# Mutating a minibinder against Streptomyces pyridoxamine 5'-phosphate oxidase

The target is pyridoxamine 5'-phosphate oxidase from Streptomyces.

Target sequence: MRPERFQDWLIDTVKNTPGVSRVQSCAEAGEAKVPFGVVLTRGDREERWQITHQLADGEKHEHQEQPVSDTPFSAPAPGPDDAADVWLAGAIGAAECPEIARVERWATRPEGSSQTGLTVFHHNNSRNFVRPL

Starting binder: SKRLRLLERLMNEAIKKVLKKSDDDDDDDDDIERRIIEFVQENFLGLDPGVSEIRFDKKKKKFELLAVV

In silico complex, binder last:
Amino acid sequence: MRPERFQDWLIDTVKNTPGVSRVQSCAEAGEAKVPFGVVLTRGDREERWQITHQLADGEKHEHQEQPVSDTPFSAPAPGPDDAADVWLAGAIGAAECPEIARVERWATRPEGSSQTGLTVFHHNNSRNFVRPL
Amino acid sequence: SKRLRLLERLMNEAIKKVLKKSDDDDDDDDDIERRIIEFVQENFLGLDPGVSEIRFDKKKKKFELLAVV
Repeated sequence: MRPERFQDWLIDTVKNTPGVSRVQSCAEAGEAKVPFGVVLTRGDREERWQITHQLADGEKHEHQEQPVSDTPFSAPAPGPDDAADVWLAGAIGAAECPEIARVERWATRPEGSSQTGLTVFHHNNSRNFVRPL
Repeated sequence: SKRLRLLERLMNEAIKKVLKKSDDDDDDDDDIERRIIEFVQENFLGLDPGVSEIRFDKKKKKFELLAVV
């Protein structure tokens, strides 16, 4: 999914996940410097996410997107006490999007990570980075 | 944008240093690519949130940065 389509899909996915009281694009939330991203409210938490897209190998920005559908990444619905990255990965996996092959939480890397972001891998070999703001 | 081109250059220069530190002849291109992407993700993507898309050139081992204007 190109970043605008992924943002719109993620907003709808988060809206349909239990415990969410509000979700909007970063643009709608007044984050003028973030062209693609989501701001969500769940319980007493506000979580802001930046989206950066990596094109598939050999893909050009000017070319039409070529989505591929296959076995979706799947996960149980998230719980209200889950950390931000765990919660979002669970919301994505519970939606079972056929264009999403895998979700990696950066915190699970063998070397660890300084950030609690996600990489969303698509079946067309593109990916979206979802980074905490 | 001069800022976008500067960031792209700095990122690709830092990637060259990461590649020079690889002394393992068993590394395949996919593992090297993964390490480069993770390095960029952790060190550069937050520096300019206006960068919305990136492309990796496997032959040149370089990124191209795109921003929505």

All structures and binding changes here come from computational prediction, not measurement.

## E42N/L45Q

What happens when two residues in binder helix 2 become amides? E42N/L45Q is predicted to weaken binding greatly. E42 originally forms a salt bridge with target R109, and L45 rests against target T52 and F129. The mutant cannot be placed reliably, perhaps because it gives up both a charge and a hydrophobic side chain.

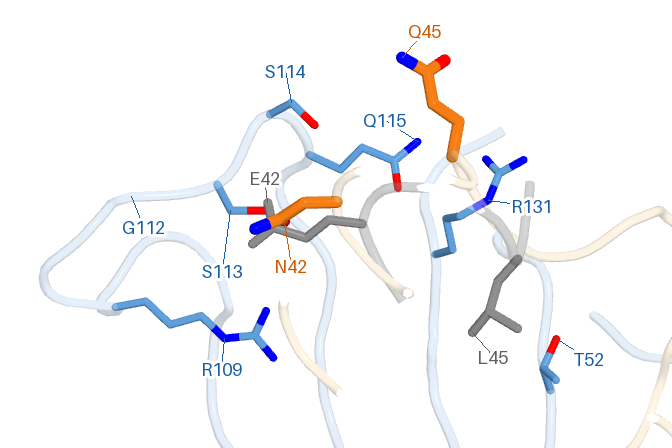
E42N/L45Q near target T52, R109 and S113, with old side chains gray, new ones orange and target residues blue. Here and below, any dashes link polar atoms that lie close in one sampled model; only those that persist from model to model count as bonds in the text.

## V18I/I37M/L66S

How does the binder respond to replacing three hydrophobic residues? V18I/I37M/L66S scores about level with the start and is not kept. Binder position 18 has no lasting target contact, and M37 meets target Q54 and F129 as isoleucine does. S66 loses leucine's contact with target H61, apparently a tolerable loss here.

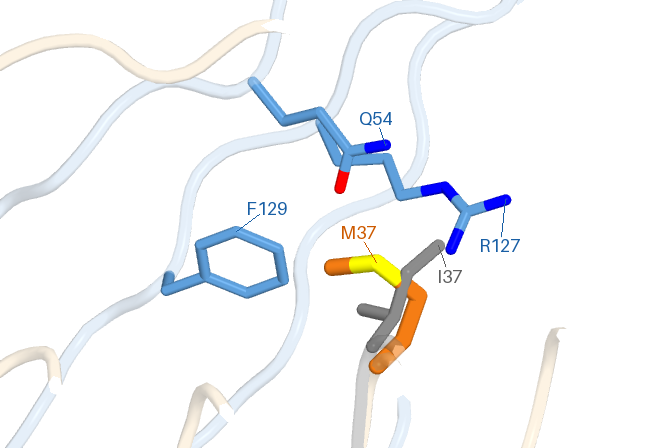
I37M beside target Q54, R127 and F129.

## I37E/S52I/I54Y

Can the interface take extra charge and bulk? I37E/S52I/I54Y scores far below the start. Originally, binder I37 and I54 touch target Q54 and F129, while binder S52 and I54 hydrogen-bond to the target backbone. No dependable complex emerges for the mutant; an acid or a large ring may fit poorly beside target F129.

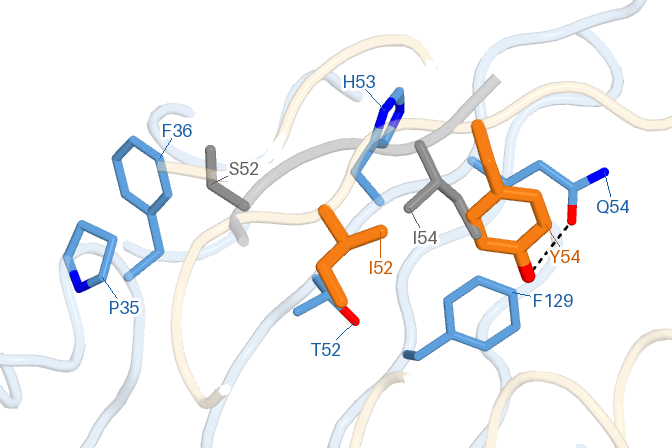
I54Y and S52I near target F36, H53, Q54 and F129.

## Q41E/L66F

What about an acid at 41 and a ring at 66? Q41E/L66F is predicted to improve binding and becomes the best design so far. E41 turns a hydrogen bond with target R109 into a salt bridge, retaining contact with target W106, T119 and F129. F66, like leucine, lies against target H61, and binder P49 gains target V34. Charge pairing or the broader ring could explain the gain.

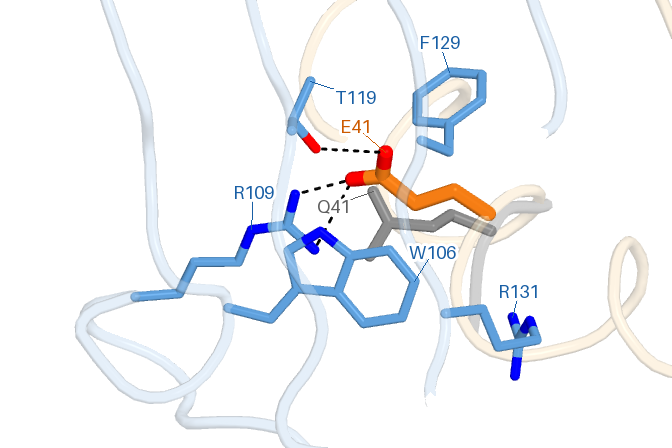
Q41E among target W106, R109, T119 and F129.

## E41M/P49A/F66I

Would nonaromatic, hydrophobic side chains serve at these sites? E41M/P49A/F66I is predicted to diminish binding sharply. M41 still touches target W106 and F129 but loses the polar links to R109 and T119, a plausible cost. A49 trades target V34 and Q50 for K33, while I66 stays against target H61.

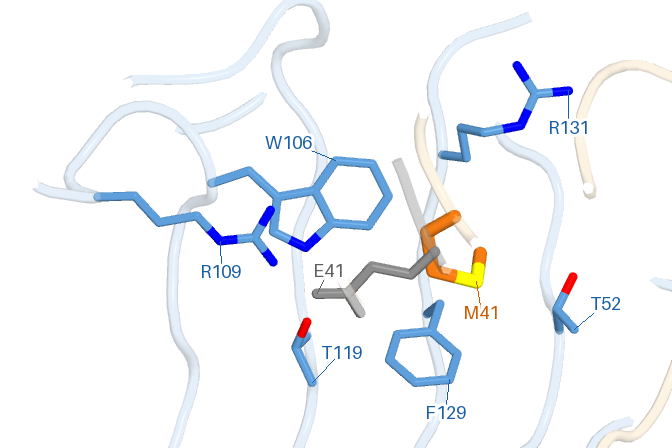
E41M with target W106, R109, T119 and F129.

## E42Y/S52D/F63Y

What do two tyrosines and an aspartate bring? E42Y/S52D/F63Y scores far below the best design so far. D52 preserves serine's contacts and Y63 makes fuller contact with target Q54. Y42 keeps a hydrogen bond to target S113 but loses the salt bridge to R109, suggesting that this charge pair matters.

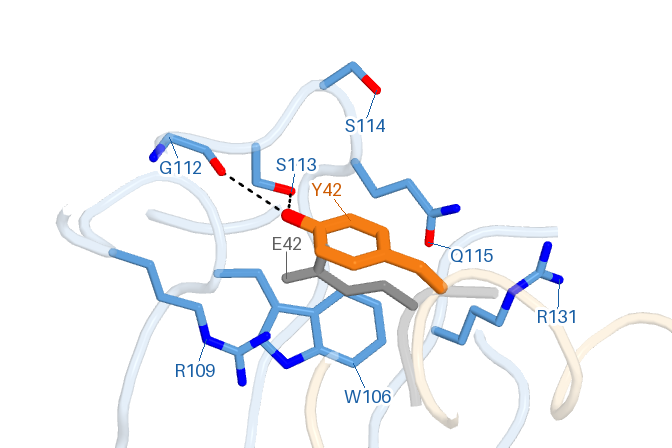
E42Y near target R109, S113 and Q115.

## K58A/F66G

How does trimming two side chains play out? K58A/F66G is predicted to impair binding severely. It removes the lysine touching target D57 and the ring touching target H61, and the binder's placement becomes uncertain. Glycine may also loosen binder strand 2.

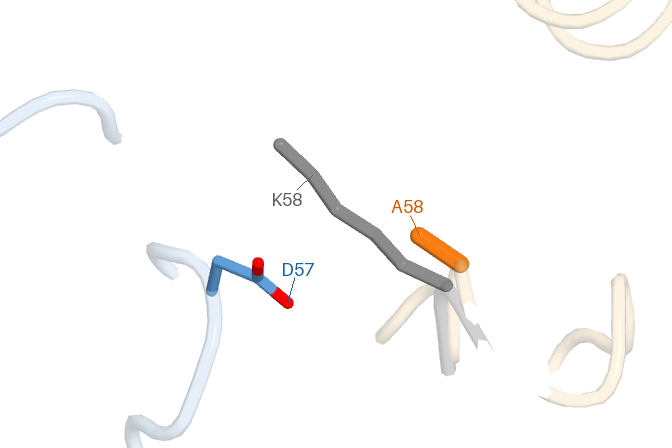
K58A beside target D57.

## E41K/F63Y

What if the charge at 41 is reversed and 63 gains a hydroxyl? Predicted binding weakens drastically with E41K/F63Y. No trustworthy arrangement is found, but lysine replaces an acid paired with target R109, so repulsion is a reasonable guess.

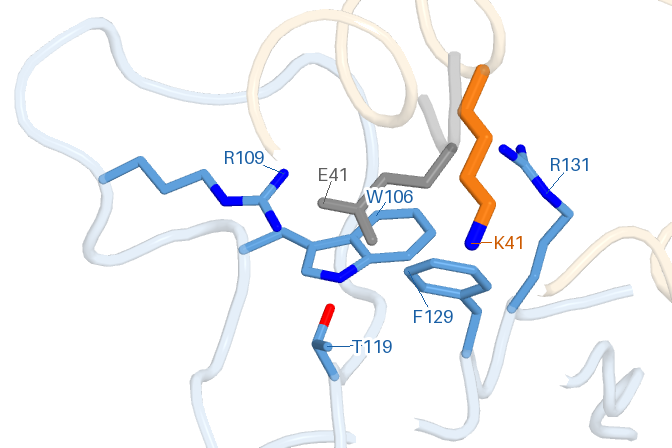
E41K laid onto the earlier design's pose, near target W106, R109 and F129.

## E53D/F66M

Does it matter if an acid shortens and a ring becomes a flexible chain? E53D/F66M scores far below the best design so far. D53 keeps a hydrogen bond to target H53 and touches target P3 and H61, but loses glutamate's salt bridge to target R2. M66 reaches target L55 as well as H61. Shorter reach or the missing ring could be responsible.

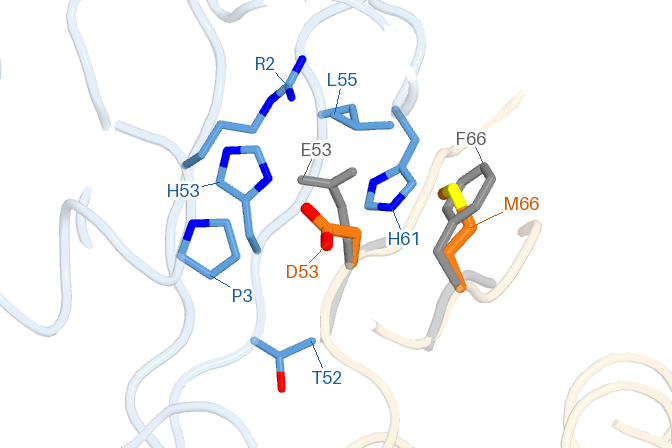
E53D/F66M among target R2, P3, H53, L55 and H61.

## R55K/F66N

How do lysine at 55 and asparagine at 66 fare? R55K/F66N is predicted to diminish binding greatly. Binder K55 retains arginine's contact with target L55, whereas N66 lets go of target H61. Losing the ring may matter, though L66S lost that contact without an overall penalty, and lysine may share the blame.

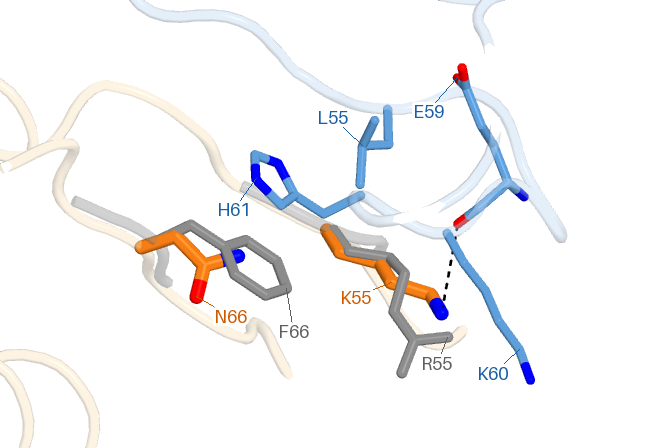
R55K/F66N near target L55, E59 and H61.

## E8Q/D27L/I37M

What does methionine at 37 do with different companions? E8Q/D27L/I37M is predicted to strengthen binding, and all three mutations carry forward. Binder positions 8 and 27 make no persistent target contact before or after. M37 touches target Q54 and F129, where isoleucine in this background reaches only F129, and binder F66 gains target L55. Better packing may contribute, although the earlier mutant containing I37M showed no gain.

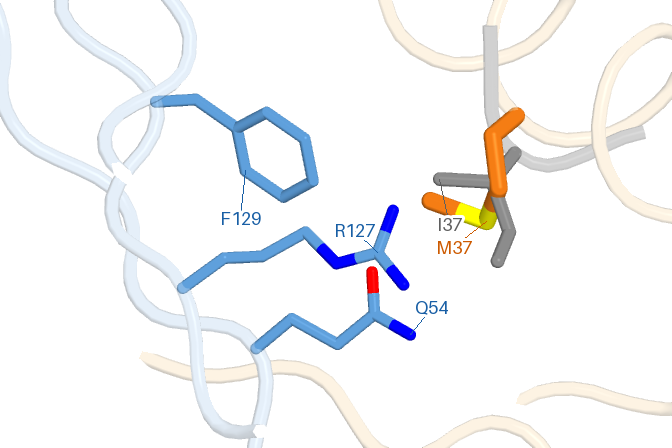
I37M with target Q54, R127 and F129.

## R34N/L45N/V68Q

Can amides stand in for arginine, leucine and valine? R34N/L45N/V68Q is predicted to impair binding badly, leaving no reliable bound model. Binder R34 has no stable partner to lose, but L45 covers target T52 and F129, and V68 covers target P35 and F36. Both mutants with a polar residue at 45 fare poorly, hinting that it needs to be hydrophobic.

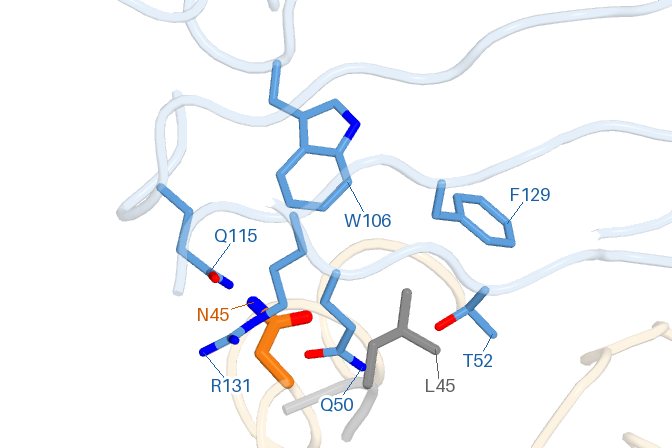
L45N laid onto the earlier design's pose, near target Q50, T52 and F129.

## E33D/E41Q

What follows from shortening the acid at 33 and restoring glutamine at 41? E33D/E41Q is predicted to boost binding and becomes the best design so far. E33 only grazes target R127, whereas D33 forms a salt bridge with it. Q41 hydrogen-bonds to target R109 in place of glutamate's salt bridge.

Nearby, binder R34 pairs with target E104, though it also approaches the positive R102, and binder M37 swaps target Q54 for F121. The new charge pairs may outweigh the contacts lost, but neither mutation is tested alone.

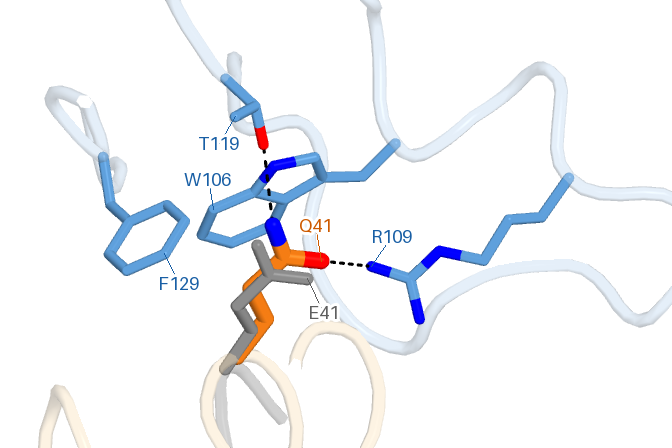
E41Q among target W106, R109, T119 and F129.

## I32T/Q41E/V68S

How does glutamate at 41 do alongside two small polar residues? I32T/Q41E/V68S scores below the best design so far. E41 regains its salt bridge to target R109 and adds a hydrogen bond to target W106. S68 keeps valine's contacts with target P35 and F36, and binder position 32 stays off the interface. These contacts do not explain the drop.

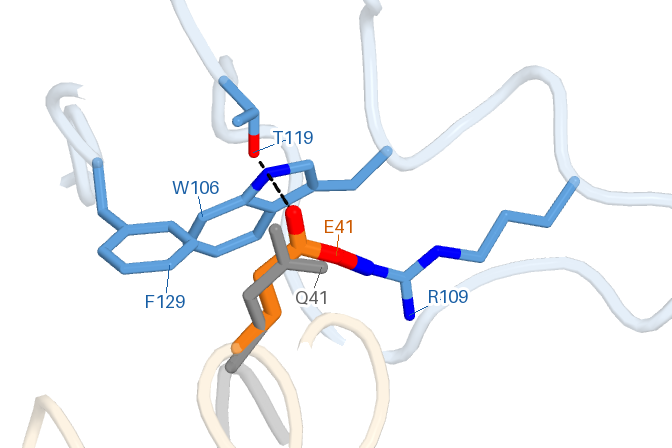
Q41E beside target W106, R109, T119 and F129.

## R35K/Q41E

And if lysine at 35 accompanies that glutamate? R35K/Q41E is predicted to weaken binding. Neither residue at binder position 35 holds a target contact. E41 again pairs with target R109, but binder R34 loses target E104 and binder M37 loses target F121, which may offset that pairing.

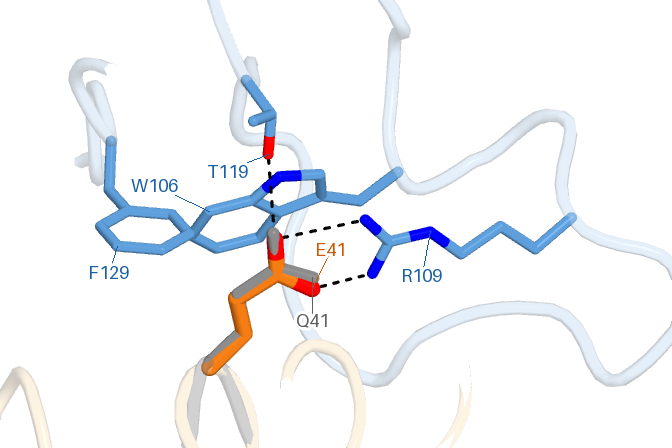
Q41E near target W106, R109, T119 and F129.

## D31E/Q41E/K62E

What is the effect of three new glutamates? D31E/Q41E/K62E scores far below the best design so far. Binder positions 31 and 62 remain without regular target partners. E41 pairs with target R109 but sits near the negative E104, while binder E38 loses its own bridge to R109. The region may be oversupplied with acids.

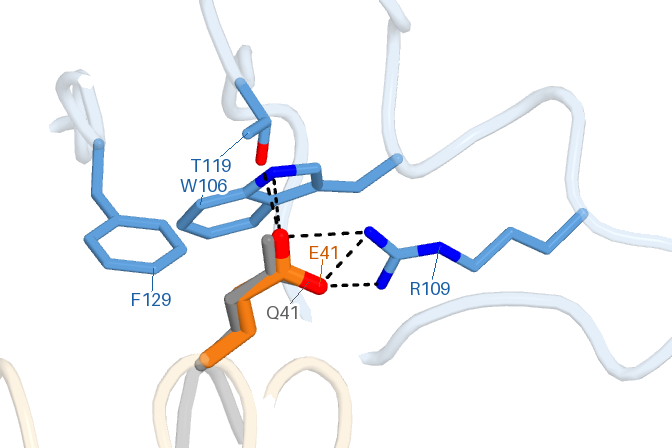
Q41E with target W106, R109, T119 and F129.

## The design with E8Q/D27L/E33D/I37M/L66F

The best design overall is the one reached with E33D/E41Q. It scores far above the start, and its interface is predicted with confidence.

Final binder: SKRLRLLQRLMNEAIKKVLKKSDDDDLDDDDIDRRIMEFVQENFLGLDPGVSEIRFDKKKKKFELFAVV

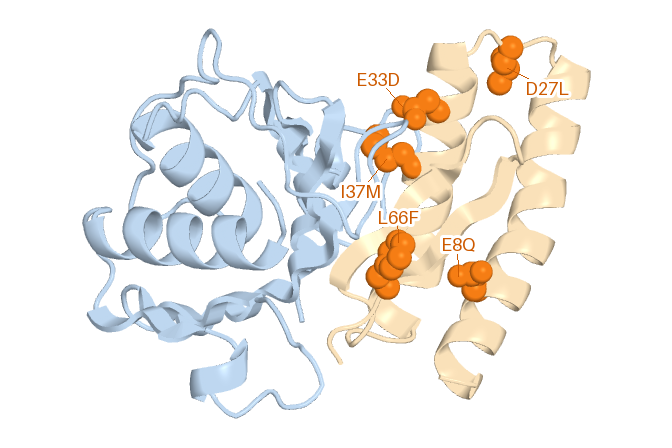
The final complex, with the target pale blue, the binder pale orange and side chains that differ from the start as orange spheres.

## What this target wants from a binder

Along binder helix 2, the predictions favor D33 facing target R127, R34 facing target E104, and E38 and E42 around target R109. They also favor hydrophobic side chains at 37 and 45, such as methionine and leucine, against target F129. Position 41 suits a polar partner for target R109 and T119, with glutamine apparently preferred to glutamate once D33 is present.

In the binder's strands and loops, the favored design pairs the backbones of G50, S52 and I54 with the target's. It keeps a long acid at 53, arginine at 55, lysine at 58 beside target D57, and phenylalanine at 66 against target H61.

The predictions disfavor mutants with amides at 45, neutral residues at 42, lysine or methionine at 41, an acid at 37, or a replacement for F66. Because every mutant combines mutations, these preferences at single positions remain inferences.